# Mutating an antibody Fv against a Nitrosopumilus output domain

The target was the Nitrosopumilus output domain-containing protein from Candidatus Nitrosarchaeum limnium.

Target sequence: MGNAVKIRYKLEGDKQYTTCIVTRVQYENFKILPIIKECEIIQRDVSITDEQIDVANQSLVEAIRKEGQD

Starting Fv, numbered sequentially along each chain: VH: EVQLVESGGGLVQPGGSLRLSCAASGFTFSTLLDHWVRQATGKGLEWVSGILTTTYIHYPDSVKGRFTISRENAKNSLYLQMNSLRAGDTAVYYCARYVVGKGSPKYSRLVWGQGTTVTVSS VL: DIQMTQSPSTLSASVGDRVTITCRASQSINKYLAWYQQKPGKAPKLLIYKASNLKSGVPSRFSGSGSGTEFTLTISSLQPDDFATYYCKQIDFRWTFGQGTKVEIK

Folding the sequences together gives this model.
Amino acid sequence: MGNAVKIRYKLEGDKQYTTCIVTRVQYENFKILPIIKECEIIQRDVSITDEQIDVANQSLVEAIRKEGQD
Amino acid sequence: EVQLVESGGGLVQPGGSLRLSCAASGFTFSTLLDHWVRQATGKGLEWVSGILTTTYIHYPDSVKGRFTISRENAKNSLYLQMNSLRAGDTAVYYCARYVVGKGSPKYSRLVWGQGTTVTVSS
Amino acid sequence: DIQMTQSPSTLSASVGDRVTITCRASQSINKYLAWYQQKPGKAPKLLIYKASNLKSGVPSRFSGSGSGTEFTLTISSLQPDDFATYYCKQIDFRWTFGQGTKVEIK
């Protein structure tokens, strides 16, 4: 039983989607970033591991860095 | 316009504790990646903590185990709990918060507070 | 952690001079570097992001260049308002700053 989601997203300039499993809070964080042009849920009610939470956090930090608007 | 105001600084003896707060004023917004940065008088800037989520929090070795960053999203407030304070922690403490606007067009930018002074002295 | 080494520590120049400040990273940071200006008693103010992008409202006499490990902030014609201390910052999650360059106007 899980309440996490699988998403797909593109950063500005990306040709291909990136997919990852994220918590609902992480999904909202992806959605609000200007550099992320497309972000949608492709699978609901999945389980998430601590490793996957870490990967999603690292992906968010990387997107913020690439946006680079200090 | 978003403005950040730190508070909670003051004079404290070595070994003491302080809790800093960083509150937002102005428009309602979300913050995503929030930081504390300090600067001793006449010295450079030193990063002391960052938070993305409760599962993604980092500290440099100089404060690890003594400082705890936290955030209260309902109040749009960022905190720094500082324990076991030392003379070397004397500095102006700034918050720097990655503000994300919810409207159109979307925007994000890093906003700095004005600073709050912490003095650790006998 | 990534160490940022800034030079010079102090620089004296006259109005109208071209000023160059250098920042070196201990490992490649691509273009993920920001330059800040700080005046006494004030929070740092962003000048340049992603090595070379001028922040809106910053005078065009400021420019940045570099990638990898070597970065330069240039002021093409120094003005009285440019008396300040300048910092580079790498913009990974665990921020590190250069030690600063104080620009003194003669």
């Amino acid at each position: 039983m899980g309440n996490a989601v699988k998403i797909r997203y593109k950063l500005e300039g990306d040709k291909q989607y990136t997919t990852c499993i994220v918590t609902r809070v992480q999904y909202e964080n992806f959605k609000i970033l200007p550099i992320i042009k497309e972000c949608e849920i492709i699978q609901r009610d999945v389980s998430i591991t601590d490793e996957q939470i870490d990967v999603a956090n690292q992906s968010l930090v990387e997107a913020i860095r690439k946006e680079g608007q200090d | 316009e978003v403005q950040l105001v730190e508070s909670g600084g003051g004079l404290v003896q070595p070994g003491g504790s302080l809790r800093l707060s960083c509150a937002a004023s102005g428009f309602t917004f979300s913050t995503l990646l929030d930081h504390w940065v300090r600067q001793a008088t006449g010295k450079g800037l030193e990063w002391v903590s960052g938070i993305l989520t409760t599962t993604y929090i980092h500290y440099p070795d100089s404060v690890k185990g003594r400082f705890t960053i936290s955030r209260e999203n309902a109040k749009n407030s960022l905190y720094l709990q500082m324990n076991s304070l030392r003379a070397g922690d004397t500095a102006v403490y700034y918050c720097a918060r990655y503000v994300v606007g919810k409207g159109s067009p979307k925007y994000s930018r890093l906003v700095w507070g004005q600073g709050t002074t912490v003095t650790v002295s006998s | 952690d990534i160490q940022m080494t800034q030079s010079p520590s102090t620089l004296s120049a006259s109005v109208g001079d071209r000023v160059t400040i250098t920042c070196r990273a201990s490992q490649s940071i691509n273009k993920y570097l920001a330059w800040y200006q700080q005046k006494p008693g004030k929070a740092p103010k962003l000048l340049i992001y992603k090595a070379s992008n001028l922040k809106s409202g910053v005078p065009s006499r400021f420019s940045g260049s570099g990638s990898g490990t070597e970065f330069t902030l240039t002021i093409s014609s120094l003005q009285p308002d440019d008396f300040a201390t300048y910092y580079c910052k790498q913009i990974d999650f665990r921020w590190t700053f250069g030690q600063g360059t104080k620009v003194e106007i003669k």

All structures and binding outcomes here were predicted by computer, and none was measured.

1. VH K106R replaced a CDR-H3 lysine that hydrogen-bonded to the backbone of target Lys31 and Leu33 and lay against Ile32 and Pro34. With this mutation, the predicted complex held together about as before, so the parent stayed. Arginine added backbone bonds to target Ile32 and Ile36, but these apparently offered little beyond what lysine supplied.

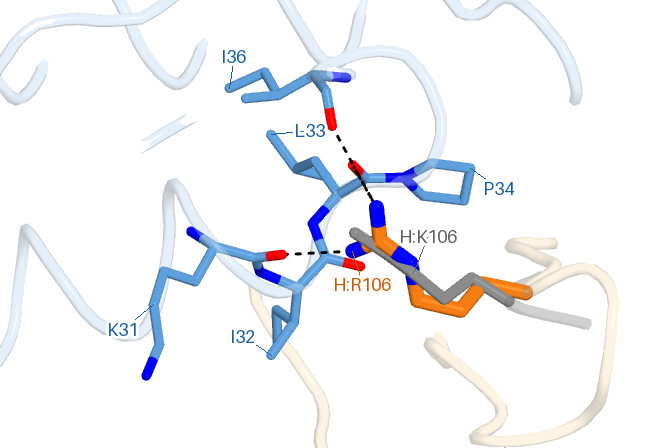
VH K106R, with the old side chain in gray, the new one in orange, and target Lys31, Ile32, Leu33, Pro34 and Ile36 in blue. The close-ups each come from a single predicted structure, whose polar contacts are dashed; a bond that most other predictions lack is treated as absent in the text.

2. VH L52F enlarged a CDR-H2 leucine that rested on target Asn57 and Leu60. When it was applied, predicted binding weakened, and leucine was retained. Phenylalanine also reached target Val61 and Ile64, but CDR-H3 contacts rearranged, with VH Val100 leaving target Ile32 and VH Ser108 leaving target Pro34. The ring may have been too bulky to fit against this helix without disturbing other loops.

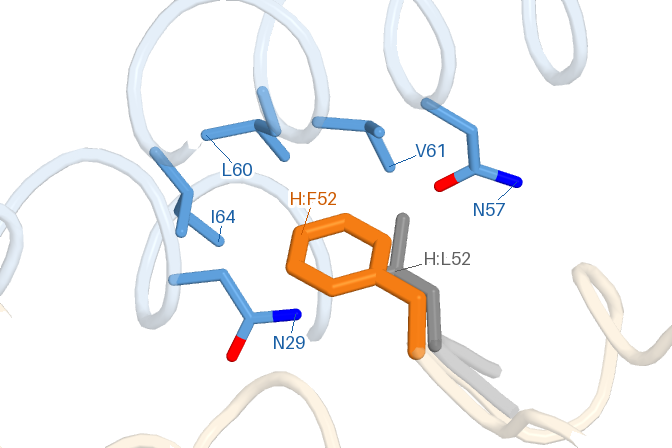
VH L52F beside target Asn29, Asn57, Leu60, Val61 and Ile64.

3. VL Y32E put an acid in place of a CDR-L1 tyrosine that lay against target Arg65 and Lys66. Weaker binding was computed for this variant, and it was dropped. Glutamate formed a salt bridge with target Arg65 but gave up the packing. An exposed charge pair was probably worth less than a ring covering those long side chains.

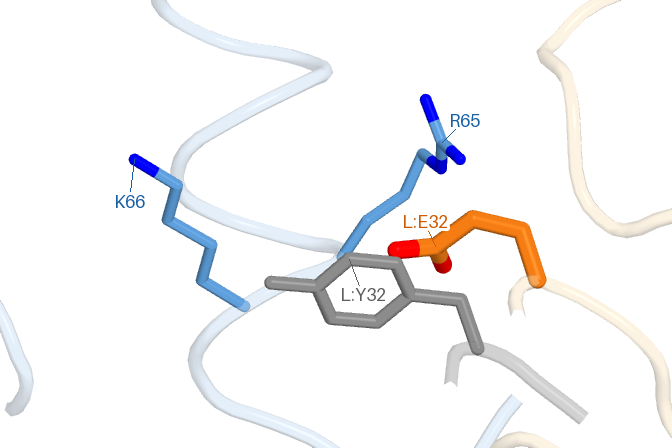
VL Y32E beside target Arg65 and Lys66.

4. VL F93M changed a CDR-L3 phenylalanine that touched target Val61. Swapped into the parent, it made little difference to predicted binding and was not kept. Methionine touched the same valine, although VH Tyr56 no longer did, suggesting that a flexible hydrophobic side chain could stand in for the ring.

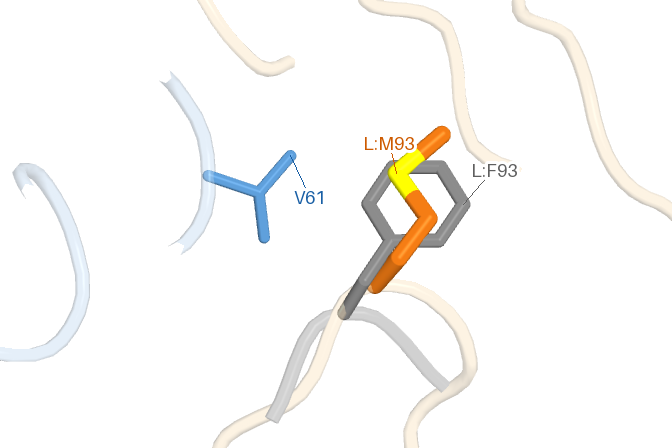
VL F93M beside target Val61.

5. VH Y107K replaced a CDR-H3 tyrosine that only grazed target Pro34. With lysine there, the modelled complex was about as stable as before, and the parent stood. Lysine made equally marginal contact, while VH Val100 shifted from target Ile32 to Pro34. The position seemed to contribute little with either side chain.

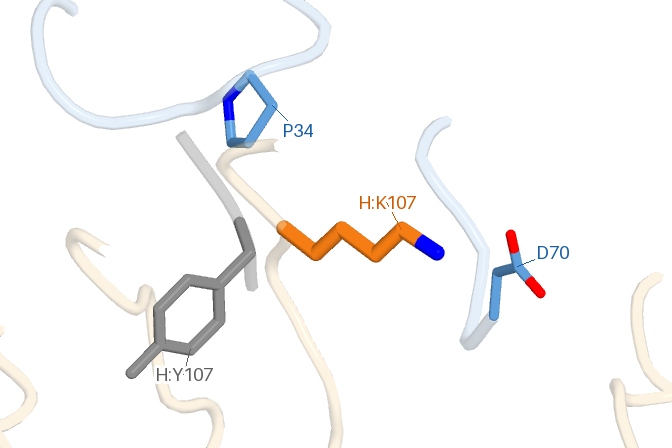
VH Y107K with target Pro34 and Asp70.

6. VL Y32D exchanged the tyrosine on target Arg65 and Lys66 for aspartate. Once it was applied, the Fv was expected to bind more weakly, so tyrosine stayed. Aspartate packed against target Arg65 and formed a salt bridge with it, but lost Lys66. Both acids pointed to the same inference: broad coverage mattered more here than opposite charge.

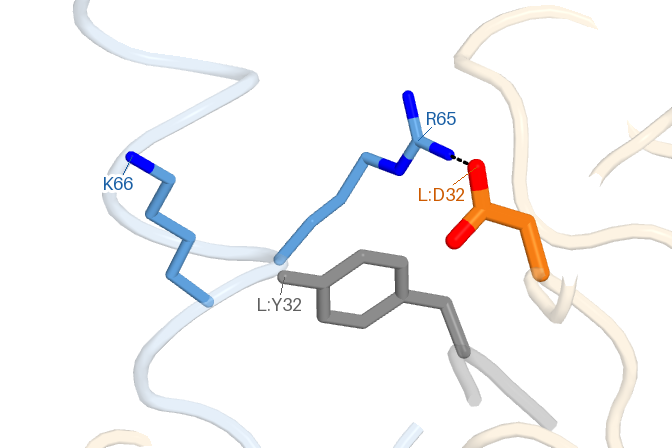
VL Y32D beside target Arg65 and Lys66.

7. VH L32E + VL Y32F + VL D92G altered a leucine touching target Asn29, Leu33 and Ile64, the tyrosine on target Arg65 and Lys66, and an aspartate that brushed Arg65. Far weaker binding was computed, and the variant was discarded. It could not be placed reliably on the target, so its contacts were unknown. Putting glutamate on a hydrophobic patch was one plausible cause, but no mutation could be blamed individually.

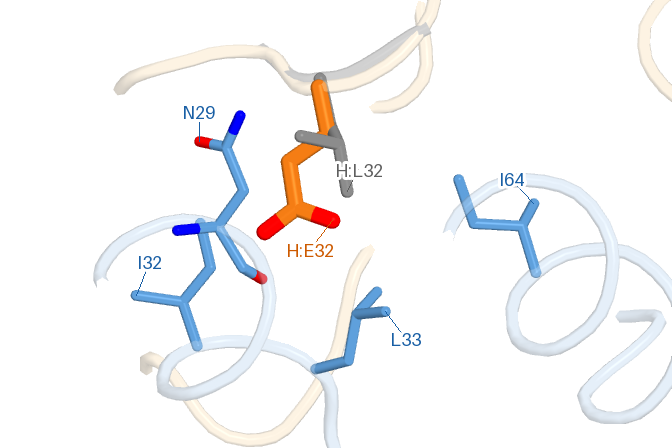
VH L32E, with the variant laid onto the parent's pose, near target Asn29, Ile32, Leu33 and Ile64.

8. VH T28D + VH T53N + VL I91K changed a threonine with no steady target contact, a threonine hydrogen-bonded to target Asn57, and an isoleucine resting on target Arg65. Introduced into the parent, the set boosted predicted binding and was carried forward. VH Asp28 still had no steady contact, and VH Asn53 only skimmed target Val25 and Asn29. VL Lys91 packed against target Arg65 and Asp70 and hydrogen-bonded to the backbone of Arg65, Glu67 and Asp70. Its positive tip plausibly suited the target's acidic tail, though none of the mutations was tried alone.

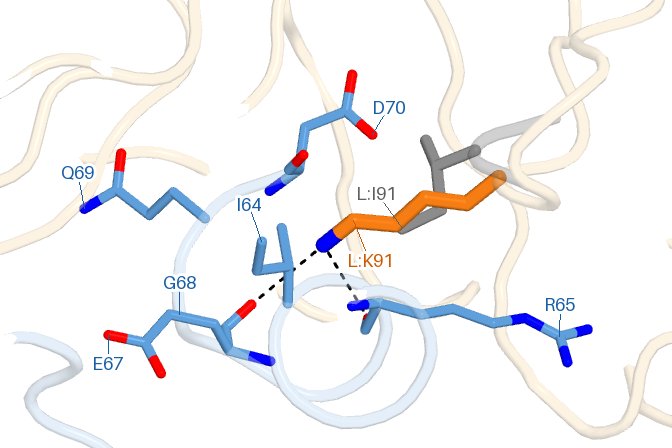
VL I91K beside target Ile64, Arg65 and Glu67 through Asp70.

9. VH K106R was tried in the new parent, where the lysine simply leaned on target Pro34. The mutation left the predicted complex about as strong as before and was not adopted. Arginine bonded to the backbone of target Lys31, Ile32, Leu33 and Ile36, while VL Lys91 lost its bond to target Asp70. The new bonds may merely have replaced bonds to water.

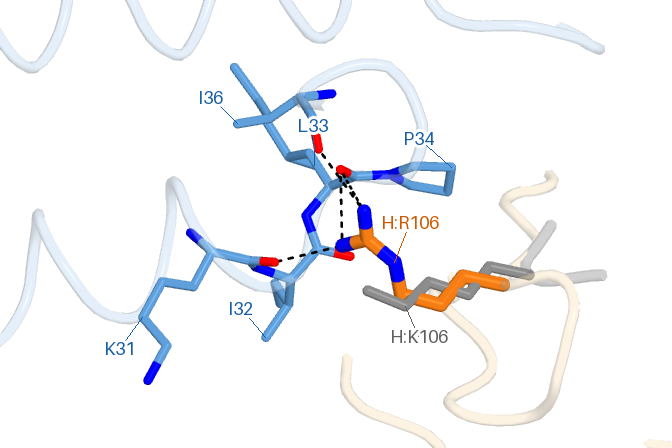
VH K106R beside target Lys31, Ile32, Leu33, Pro34 and Ile36.

10. VH T54E placed an acid at a CDR-H2 position with no steady target contact. When it was applied, predicted binding strengthened, and the variant became the parent. Glutamate made no steady contact either, but neighbouring VH Asn53 now hydrogen-bonded to target Asn29 and Asn57. VH Leu32 regained target Leu33, and VL Lys91 lost its backbone bond to target Asp70. The benefit was probably indirect, perhaps from a loop better placed to bridge the target's helices.

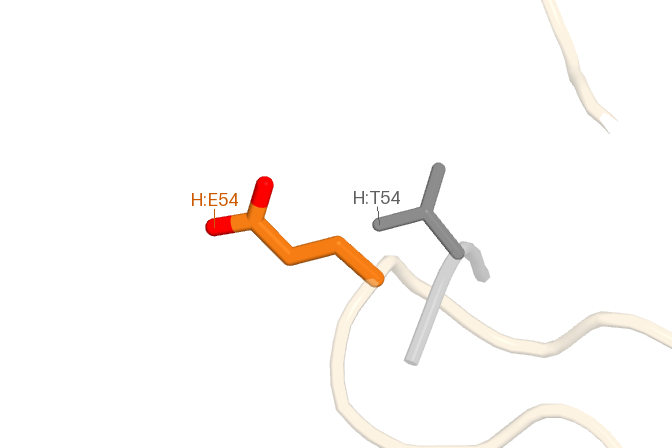
VH T54E, with no target residue close enough to be drawn.

11. VH Y56F removed the hydroxyl from a CDR-H2 tyrosine lying on target Asn57 and Val61. Computed binding was essentially unaltered, and the parent was retained. Phenylalanine kept both contacts and also touched target Gln58, suggesting that the ring did most of the work.

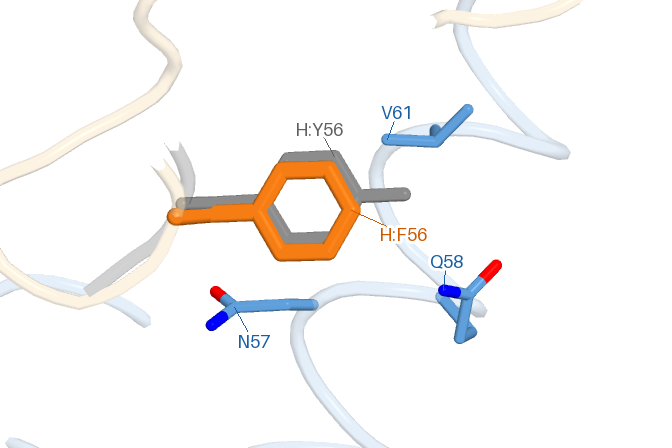
VH Y56F beside target Asn57, Gln58 and Val61.

12. VH L32A shortened the CDR-H1 leucine that now touched target Asn29, Ile32, Leu33 and Ile64. Swapped into the parent, it improved predicted binding and was kept. Alanine touched only target Ile64, so the contacts did not explain the gain. Leucine may have crowded this part of the interface.

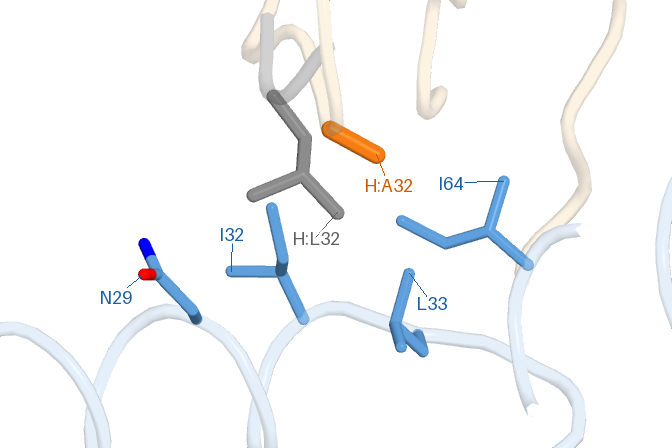
VH L32A beside target Asn29, Ile32, Leu33 and Ile64.

13. VH L33A + VH Y56R + VL A34P replaced a leucine on target Ile64, the tyrosine on target Asn57 and Val61, and an alanine just within reach of target Asp70. Owing to these mutations, the modelled complex weakened greatly, and they were dropped. The Fv shifted: VH Ala33 only grazed target Arg65, VH Arg56 hydrogen-bonded to target Gln58, and VL Pro34 met target Asp70. VH Leu52 slid from target Asn57 and Leu60 to Val61, and VH Asn53 lost its bond to target Asn29. Reduced hydrophobic packing or backbone strain from proline could have been responsible, but the effects could not be separated.

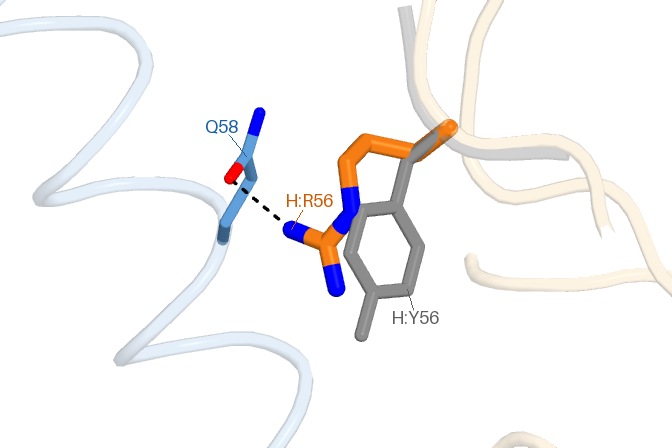
VH Y56R near target Gln58, with the parent laid onto the variant's pose.

14. VL K55S replaced a CDR-L2 lysine that scarcely reached target Gln69. When it was applied, binding was expected to persist much as before, and the parent stayed. Serine had no steady target contact, so the lysine had probably contributed little.

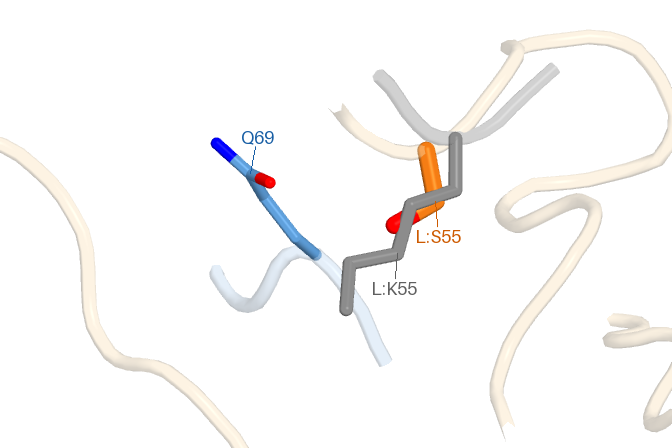
VL K55S near target Gln69.

15. VH S108E changed a CDR-H3 serine that touched target Pro34 and Glu67 and hydrogen-bonded to the latter. Weaker binding was computed, and serine was retained. Glutamate still touched target Pro34 but lost Glu67, and VL Lys50 stopped packing against target Lys66. Replacing a small hydrogen-bond donor with an acid likely turned attraction to target Glu67 into repulsion.

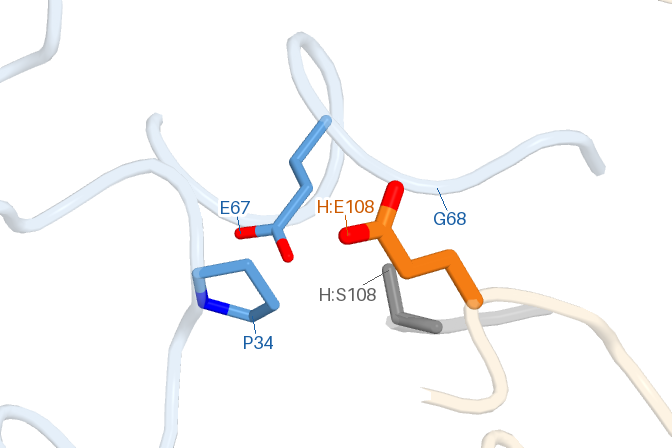
VH S108E beside target Pro34, Glu67 and Gly68.

The best design carried VH T28D + VH L32A + VH T53N + VH T54E + VL I91K. It was predicted to bind far better than the starting Fv, with a confidently modelled interface.

Final sequences: VH: EVQLVESGGGLVQPGGSLRLSCAASGFDFSTALDHWVRQATGKGLEWVSGILNETYIHYPDSVKGRFTISRENAKNSLYLQMNSLRAGDTAVYYCARYVVGKGSPKYSRLVWGQGTTVTVSS VL: DIQMTQSPSTLSASVGDRVTITCRASQSINKYLAWYQQKPGKAPKLLIYKASNLKSGVPSRFSGSGSGTEFTLTISSLQPDDFATYYCKQKDFRWTFGQGTKVEIK

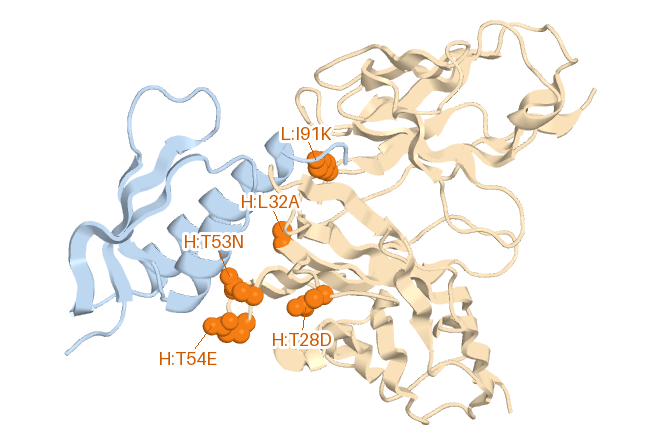
The final complex, with the target in pale blue, the Fv in pale orange, and side chains that differ from the start as orange spheres.

The predictions favored hydrophobic side chains of modest size along the target helix bearing Leu60, Val61 and Ile64. Alanine beat leucine at VH 32, and leucine beat phenylalanine at VH 52. VH Leu33 and VH Tyr98 also covered this face, along with tyrosine or phenylalanine at VH 56 and phenylalanine or methionine at VL 93. Polar residues lined its edge: VH Thr55 bonded to target Asn57, and VH Asn53, with VH Glu54 beside it, bridged target Asn29 and Asn57. VH Val100 and either lysine or arginine at VH 106 held the loop around target Pro34.

At the target's acidic tail, the favored design offered positive charge and hydrogen-bond donors. VL Lys89, VL Lys91 and VL Tyr36 surrounded target Asp70, while VH Ser108 bonded to target Glu67. The predictions argued against glutamate at VH 108, against trading VL Tyr32 for a salt bridge to target Arg65, and against adding bulk merely to make more contacts.